Student: The target is a CdiI immunity protein domain-containing protein from a Verrucomicrobiota bacterium.

Target sequence: MAMEQRILERVSREFKDSDWDAVVQLLESYVGPESDRVRWDILQLSEGGVEKVRDYIKAAQTDYRDILYWAEYYKDDPMLRGRDPKKMVDEILAKWGKKNE

Starting minibinder: MYEEISDLVKDYLNGNIKFDKEDLKEFIKLAKSILYGYVKVLASSEDEKDKKEAEKRLKETDELIEELEKRAQ

Predicted complex (target, then binder):
Amino acid sequence: MAMEQRILERVSREFKDSDWDAVVQLLESYVGPESDRVRWDILQLSEGGVEKVRDYIKAAQTDYRDILYWAEYYKDDPMLRGRDPKKMVDEILAKWGKKNE
Amino acid sequence: MYEEISDLVKDYLNGNIKFDKEDLKEFIKLAKSILYGYVKVLASSEDEKDKKEAEKRLKETDELIEELEKRAQ
């Protein structure tokens, strides 16, 4: 499966040389919709951390739309910026979830 | 994440969750930000299936938010 050159170039810029093969293998393991957009967005979210790439690939396999939303809209929303998107739903459910029925 | 938030809105509207006025206003702002944000992501997609899903979710979101705002009046 061929990956866009711009993705490979970003991996080389943002990750340690020792992590490049692992990051590329993780990105190649995603075979869902909008694959290159999703891969680019995962790199954006991961900020050079291979363990974050691993976590976001798992999230993408569950629902790739979360990756797109988090990378492309979440951080620019004044209500949401600065909050951890992976924790936010858990916090909402903890504060206002079904225990208040 | 869209479904988790939209289900939470429905739980409130059905009486399964109760808010005071301050919490309701905060919840409405948060729900609008998240639900409409997902609609925008899907609407920007080049994939026609995502664009159709965006139309479906927009209609659903408008209905949910309208009911929430009525409750906050």

Tutor: None of these binders has been made or tested; all structures and binding effects are predictions.

Student: In the first trial, do Glu4 to Leu and Ile34 to Tyr make the binder stickier?

Tutor: No, it is predicted to be about equally sticky. Binder position 4 touches target Val89 either way. Tyr34 gives up target Leu80 but reaches Tyr69 and Tyr74 and hydrogen-bonds to Trp70. Meanwhile, binder Tyr38 loses its hold on target Asp66 and Tyr69, so gains and losses may cancel. The starting sequence remains the working design.

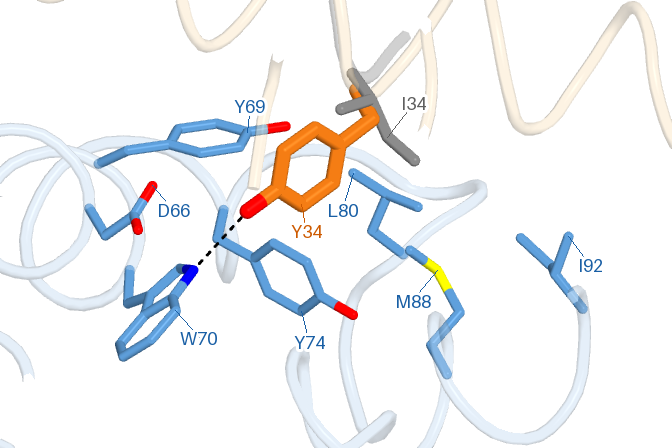
Ile34 to Tyr near target Tyr69, Trp70 and Tyr74, with the old side chain gray, the new one orange and target residues blue. These views use one predicted model apiece and draw its polar contacts as dashes; the text counts only contacts that most of the models share.

Student: Are Ser33 to Leu, Ile34 to Trp, Leu42 to Trp and Ser44 to Phe predicted to improve on it?

Tutor: No, they are a step backward, with no reliable bound structure. All four enlarge side chains facing the target, including Ile34, which lay against target Leu80 and Met88. Crowding is plausible, but no single culprit can be identified.

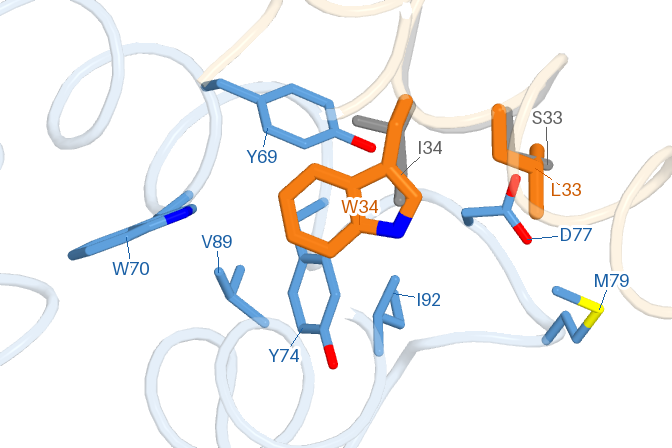
Ile34 to Trp and Ser33 to Leu near target Tyr69, Tyr74 and Met79.

Student: Which way, if any, do Glu4 to Gln and Leu30 to Tyr move binding?

Tutor: Predicted binding stays put. Tyr30 keeps leucine's contacts with target Ile92 and Trp96, adds Met79 and Leu80, and hydrogen-bonds to Arg83. However, Gln4 only grazes target Val89, and binder Asp23 leaves target Trp96. The ring seems to fit without a net benefit, and neither replacement is kept.

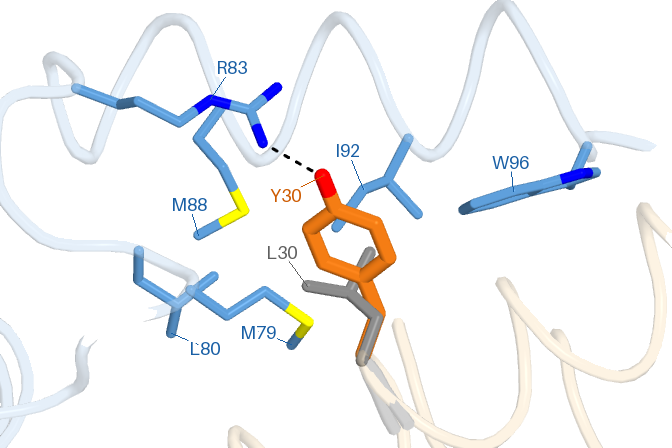
Leu30 to Tyr near target Arg83, Ile92 and Trp96.

Student: Is binding better after Val41 to Arg and Arg57 to Glu, or not?

Tutor: It is predicted to be worse, and the binder cannot be placed with confidence. Glu57 should remove a repulsion from target Arg65. But Val41 sat against target Leu68, Tyr69 and Tyr73, and a long, charged arginine probably suits that hydrophobic patch poorly.

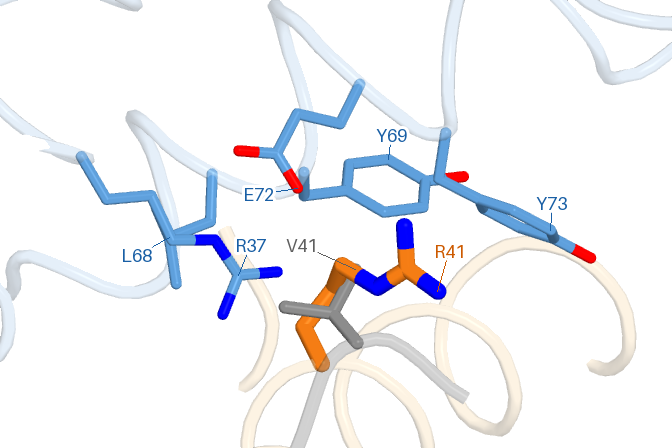
Val41 to Arg near target Leu68, Tyr69 and Tyr73.

Student: Do Asp23 to Trp, Leu30 to Tyr, Ser33 to Ile and Glu53 to Asp make it stickier?

Tutor: No, less sticky in the prediction, again without a dependable structure. Tyr30 was tolerated earlier, which points to the other replacements or the combination. Trp23 adds bulk beside target Trp96, and Ile33 adds it near target Met79 and Leu80, so the helix may no longer fit.

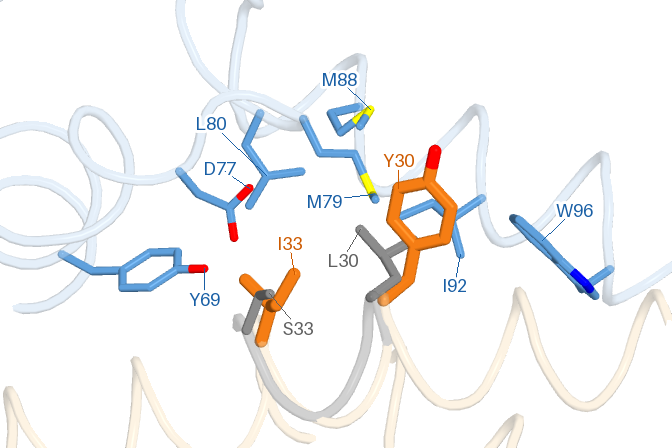
Leu30 to Tyr and Ser33 to Ile near target Met79, Leu80 and Trp96.

Student: Would Leu8 to Ile, Ser44 to Asn, Asp50 to Asn and Arg57 to Tyr be an improvement?

Tutor: Yes, a predicted improvement, and this becomes the working design. Ile8 adds target Ile92 to its contact with Leu93. Tyr57 removes the positive charge beside target Arg65, which now pairs with binder Glu3. Asn50 hydrogen-bonds to target Glu34 instead of Tyr64, while Asn44 lacks serine's bond to target Arg37. Better packing and less repulsion may both help, though the credit cannot be divided.

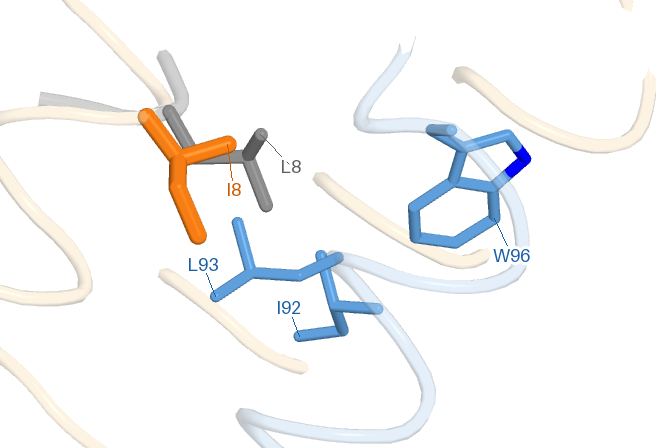
Leu8 to Ile near target Ile92, Leu93 and Trp96.

Student: In what direction do Asp7 to Gln and Val41 to Thr move binding?

Tutor: Upward, by prediction, and both join the working design. Binder position 7 has no lasting target contact before or after. Thr41 keeps target Leu68 and Tyr69 and picks up Tyr73, while binder Met1 reaches target Trp70 and binder Ser33 reaches target Met79. Threonine has valine's shape plus a hydroxyl, which may suit a patch edged by tyrosines, but Gln7 could also contribute indirectly.

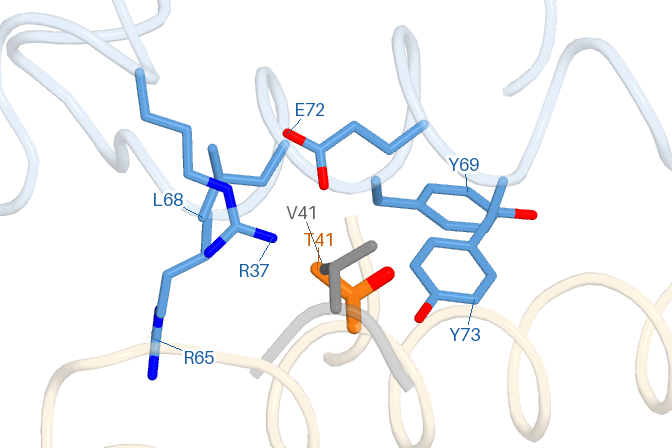
Val41 to Thr near target Leu68, Tyr69 and Tyr73.

Student: Is binding better after Ile5 to Val, Lys40 to Glu, Asn50 to Ser and Lys52 to Glu?

Tutor: No, it is computed to be worse. Val5 and Glu40 largely lose touch with target Ile92 and Tyr73, respectively. Asn50, which in the working design now bonds to target Tyr64 and rests on Arg65, gives way to a serine that bonds to Glu34 instead. Binder position 52 stays off the interface. The shorter side chains probably reach less well.

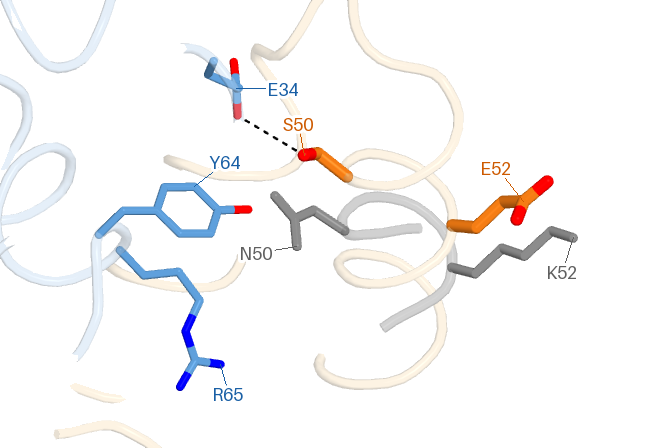
Asn50 to Ser and Lys52 to Glu, with target Glu34, Tyr64 and Arg65.

Student: Do Leu42 to Tyr, Asn44 to Ile, Ser45 to Asn and Tyr57 to Ile make it stickier?

Tutor: No, it is predicted to be far less sticky. Tyr42 gains a hydrogen bond to target Tyr64, but Ile44 and Asn45 lose bonds to target Arg37 and Glu34. Ile57 scarcely meets the target. Binder Ile34 also loses target Tyr69 and Leu80, suggesting that the helix sits less snugly.

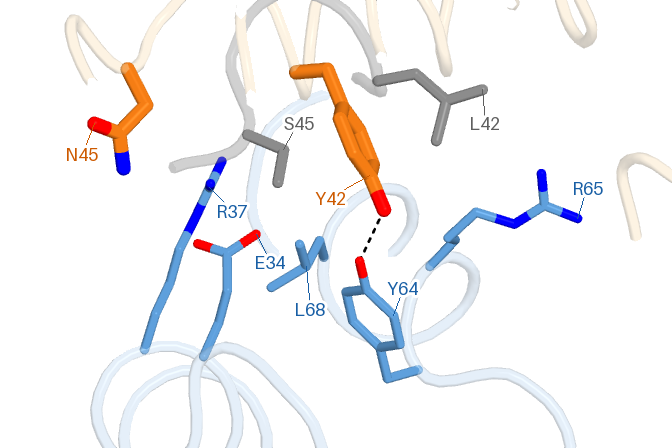
Leu42 to Tyr and Ser45 to Asn near target Glu34, Tyr64 and Arg65.

Student: Are Lys18 to His and Glu46 to Ser an improvement on the working design?

Tutor: No, a predicted step backward. His18 touches target Asn100 as lysine did. Ser46 removes a like-charge pairing with target Glu34, but also loses the packing and backbone hydrogen bond there, which may have been worth more.

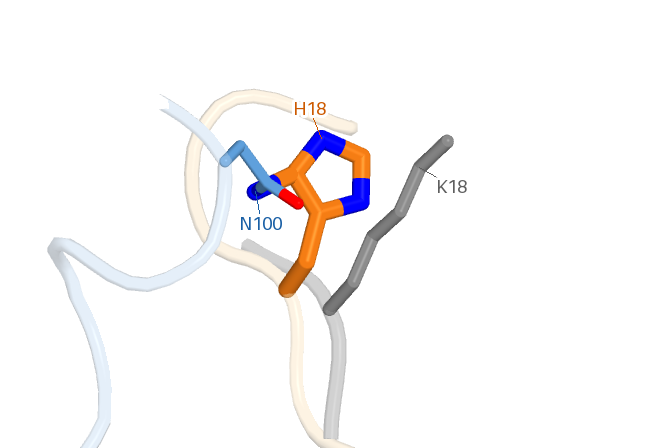
Lys18 to His beside target Asn100.

Student: Which way do Thr41 to Ser and Asn44 to Phe move binding?

Tutor: Sharply downward in the prediction. Ser41 lacks threonine's methyl group and loses target Tyr69. Phe44 leans on target Tyr73, and the backbone bond to target Arg37 passes from binder position 44 to 41. Binder Ile34 loses target Tyr69 and Leu80 too, so thinner hydrophobic packing is a plausible cause.

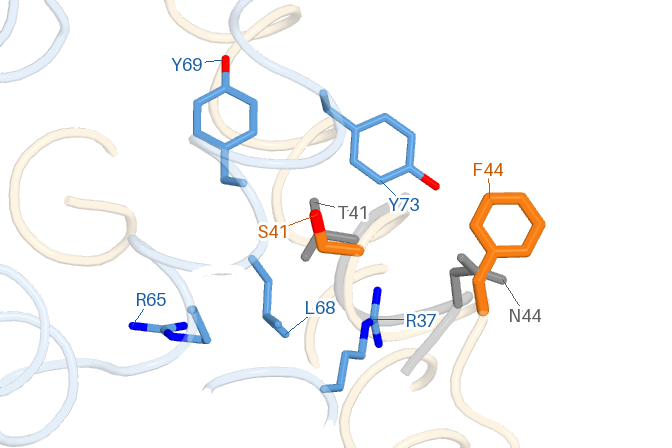
Thr41 to Ser and Asn44 to Phe near target Arg37, Tyr69 and Tyr73.

Student: Is binding better after Met1 to Ile, Asn16 to Arg, Phe19 to Glu and Ser33 to Asp, or not?

Tutor: It is expected to be worse. Ile1 keeps methionine's neighbors but loses the backbone bond to target Asp66, and Arg16 hardly touches the target. Glu19 gives up the aromatic contact with target Trp96, while Asp33 puts a negative charge against target Asp77. These last two look the most costly chemically.

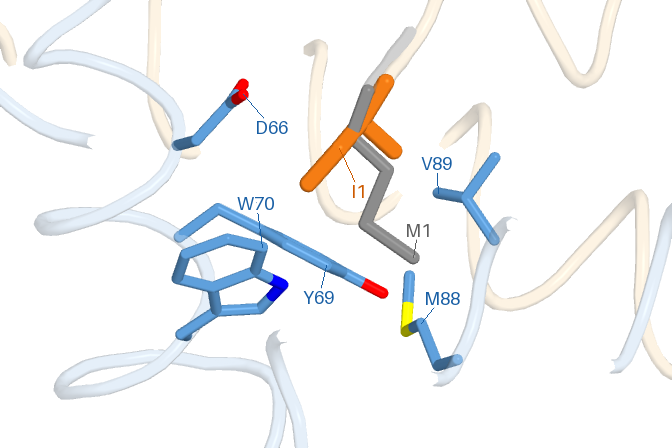
Met1 to Ile near target Asp66, Tyr69 and Trp70.

Student: Do Lys18 to Tyr, Ser33 to Val, Thr41 to Glu and Glu46 to Arg make it stickier?

Tutor: No, far less sticky by prediction, with no trustworthy bound structure. As in the trial with binder Arg41, a charge replaces a small side chain facing target Leu68, Tyr69 and Tyr73. That is a reasonable suspect, though the other three replacements may matter too.

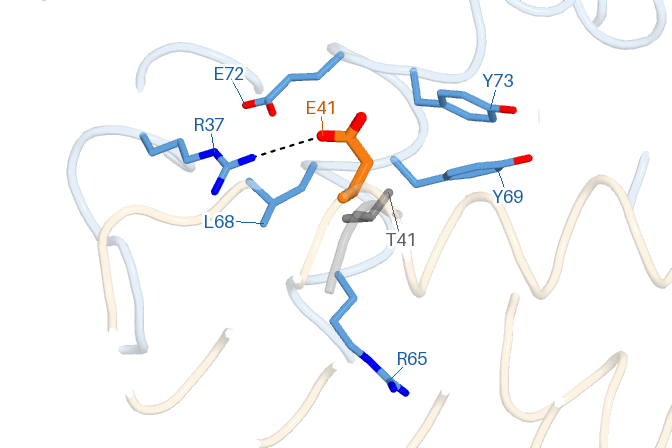
Thr41 to Glu near target Leu68, Tyr69 and Tyr73.

Student: Would Lys40 to Tyr and Asn44 to Asp be an improvement?

Tutor: No, a large predicted step backward. Tyr40 rests on target Tyr73 as lysine did, and Asp44 bonds to Tyr73 instead of Arg37. Binder Glu46 loses its hold on target Glu34. The pair makes this region more negative, which may be unfavorable, but the contacts don't fully explain so large a drop.

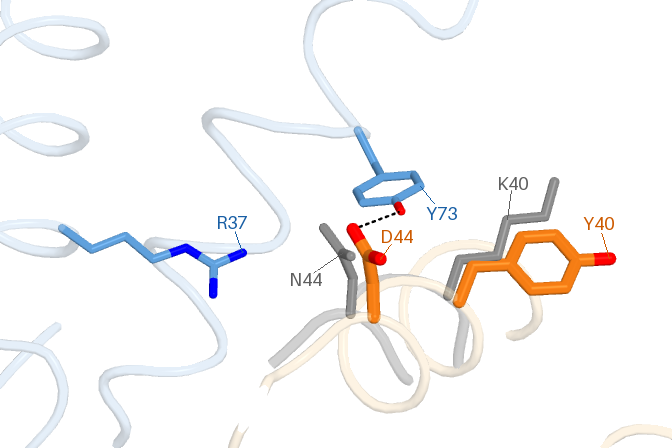
Asn44 to Asp and Lys40 to Tyr near target Arg37 and Tyr73.

Student: In what direction do Phe19 to Ser, Lys40 to Arg, Asn50 to Arg and Glu53 to Trp move binding?

Tutor: Far downward, the prediction says. Arg40 and Arg50 preserve contacts with target Tyr73 and Tyr64, respectively. But Ser19 loses target Trp96, Trp53 forfeits glutamate's salt bridge with target Arg65, and Arg50 no longer rests on Arg65. The binder appears to loosen at both ends of the interface.

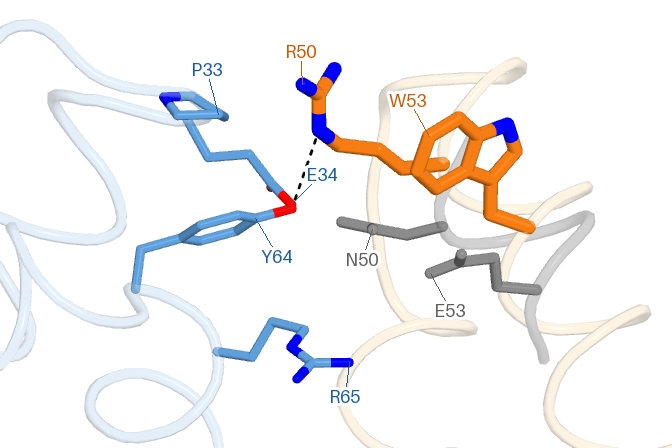
Asn50 to Arg and Glu53 to Trp, with target Glu34, Tyr64 and Arg65.

Student: Is binding better after Ser33 to Val, Tyr38 to Glu, Thr41 to Ile and Asn50 to Tyr?

Tutor: No, it is predicted to be far worse. Glu38 forms a salt bridge with target Arg65, but trades tyrosine's hydrogen bonds to Asp66 for likely repulsion from Asp63 and Asp66. Tyr50 loses the bond to target Tyr64. Ile41 keeps threonine's partners and Val33 still touches target Leu80, so the disrupted polar contacts look the likelier cause.

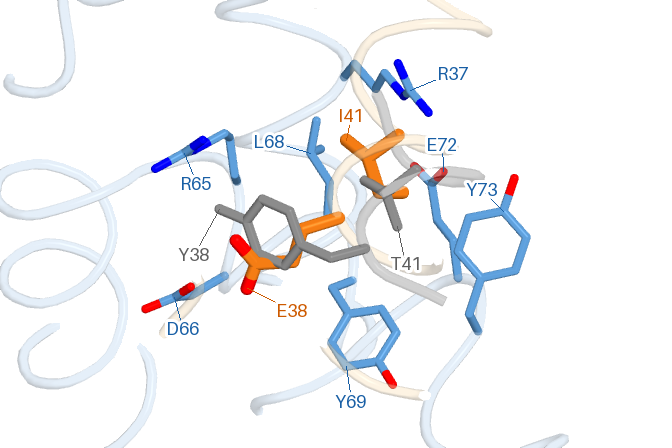
Tyr38 to Glu and Thr41 to Ile near target Arg65, Asp66 and Tyr69.

Student: Do Ile34 to Leu and Ser45 to Asn make it stickier?

Tutor: Yes, it is predicted to be stickier, and both are kept. Leu34 retains target Tyr69 and Leu80 and adds Tyr74 and Met88. Asn45 bonds to target Glu34 just as serine did. Leucine, branching farther from the backbone, may fill this hydrophobic pocket better, although it was never tried alone.

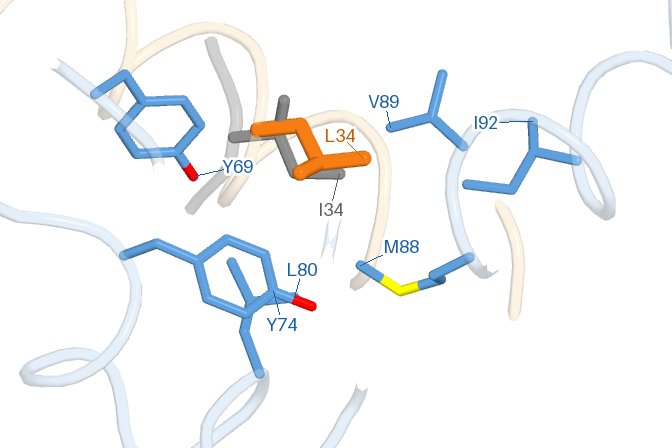
Ile34 to Leu near target Tyr69, Tyr74, Leu80 and Met88.

Student: Which design is best overall?

Tutor: That last one, which carries Gln7, Ile8, Leu34, Thr41, Asn44, Asn45, Asn50 and Tyr57. It is predicted to bind far better than the start, with a confidently modelled interface.

Final sequence: MYEEISQIVKDYLNGNIKFDKEDLKEFIKLAKSLLYGYVKTLANNEDEKNKKEAEKYLKETDELIEELEKRAQ

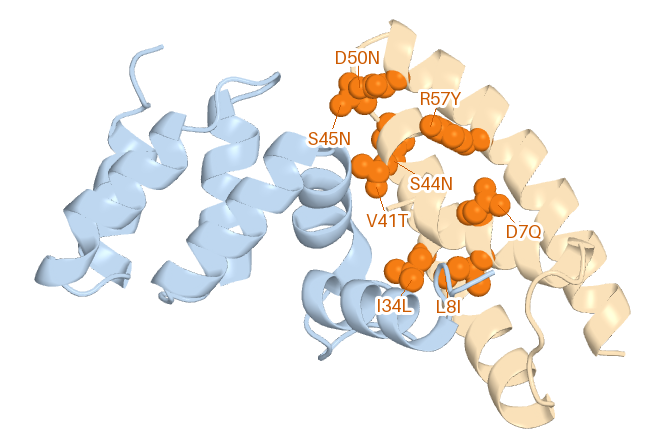
The final complex, with the target pale blue, the binder pale orange and side chains that differ from the start as orange spheres.

Student: So what does this target want from a binder?

Tutor: The predictions favor a closely fitted second helix. Binder Leu34 fills the pocket of target Tyr69, Tyr74, Leu80 and Met88, and a small, uncharged, branched Thr41 sits against target Leu68, Tyr69 and Tyr73. Hydrophobic binder residues Ile8, Phe19, Phe27 and Leu30 cover the region around target Ile92 and Trp96, while binder Met1 meets target Tyr69 and Trp70.

Around target Asp63, Tyr64 and Arg65, they favor neutral hydrogen bonders, binder Tyr38 and Asn50, with Glu53 supplying a salt bridge to Arg65. Modest polar side chains suit binder positions 33, 44 and 45.

They disfavor charge at binder position 41, acids at 33 or 38 beside the target's aspartates, losing the ring at 19, and piling bulk onto the helix face. Since every trial combines replacements, each of these preferences remains an inference.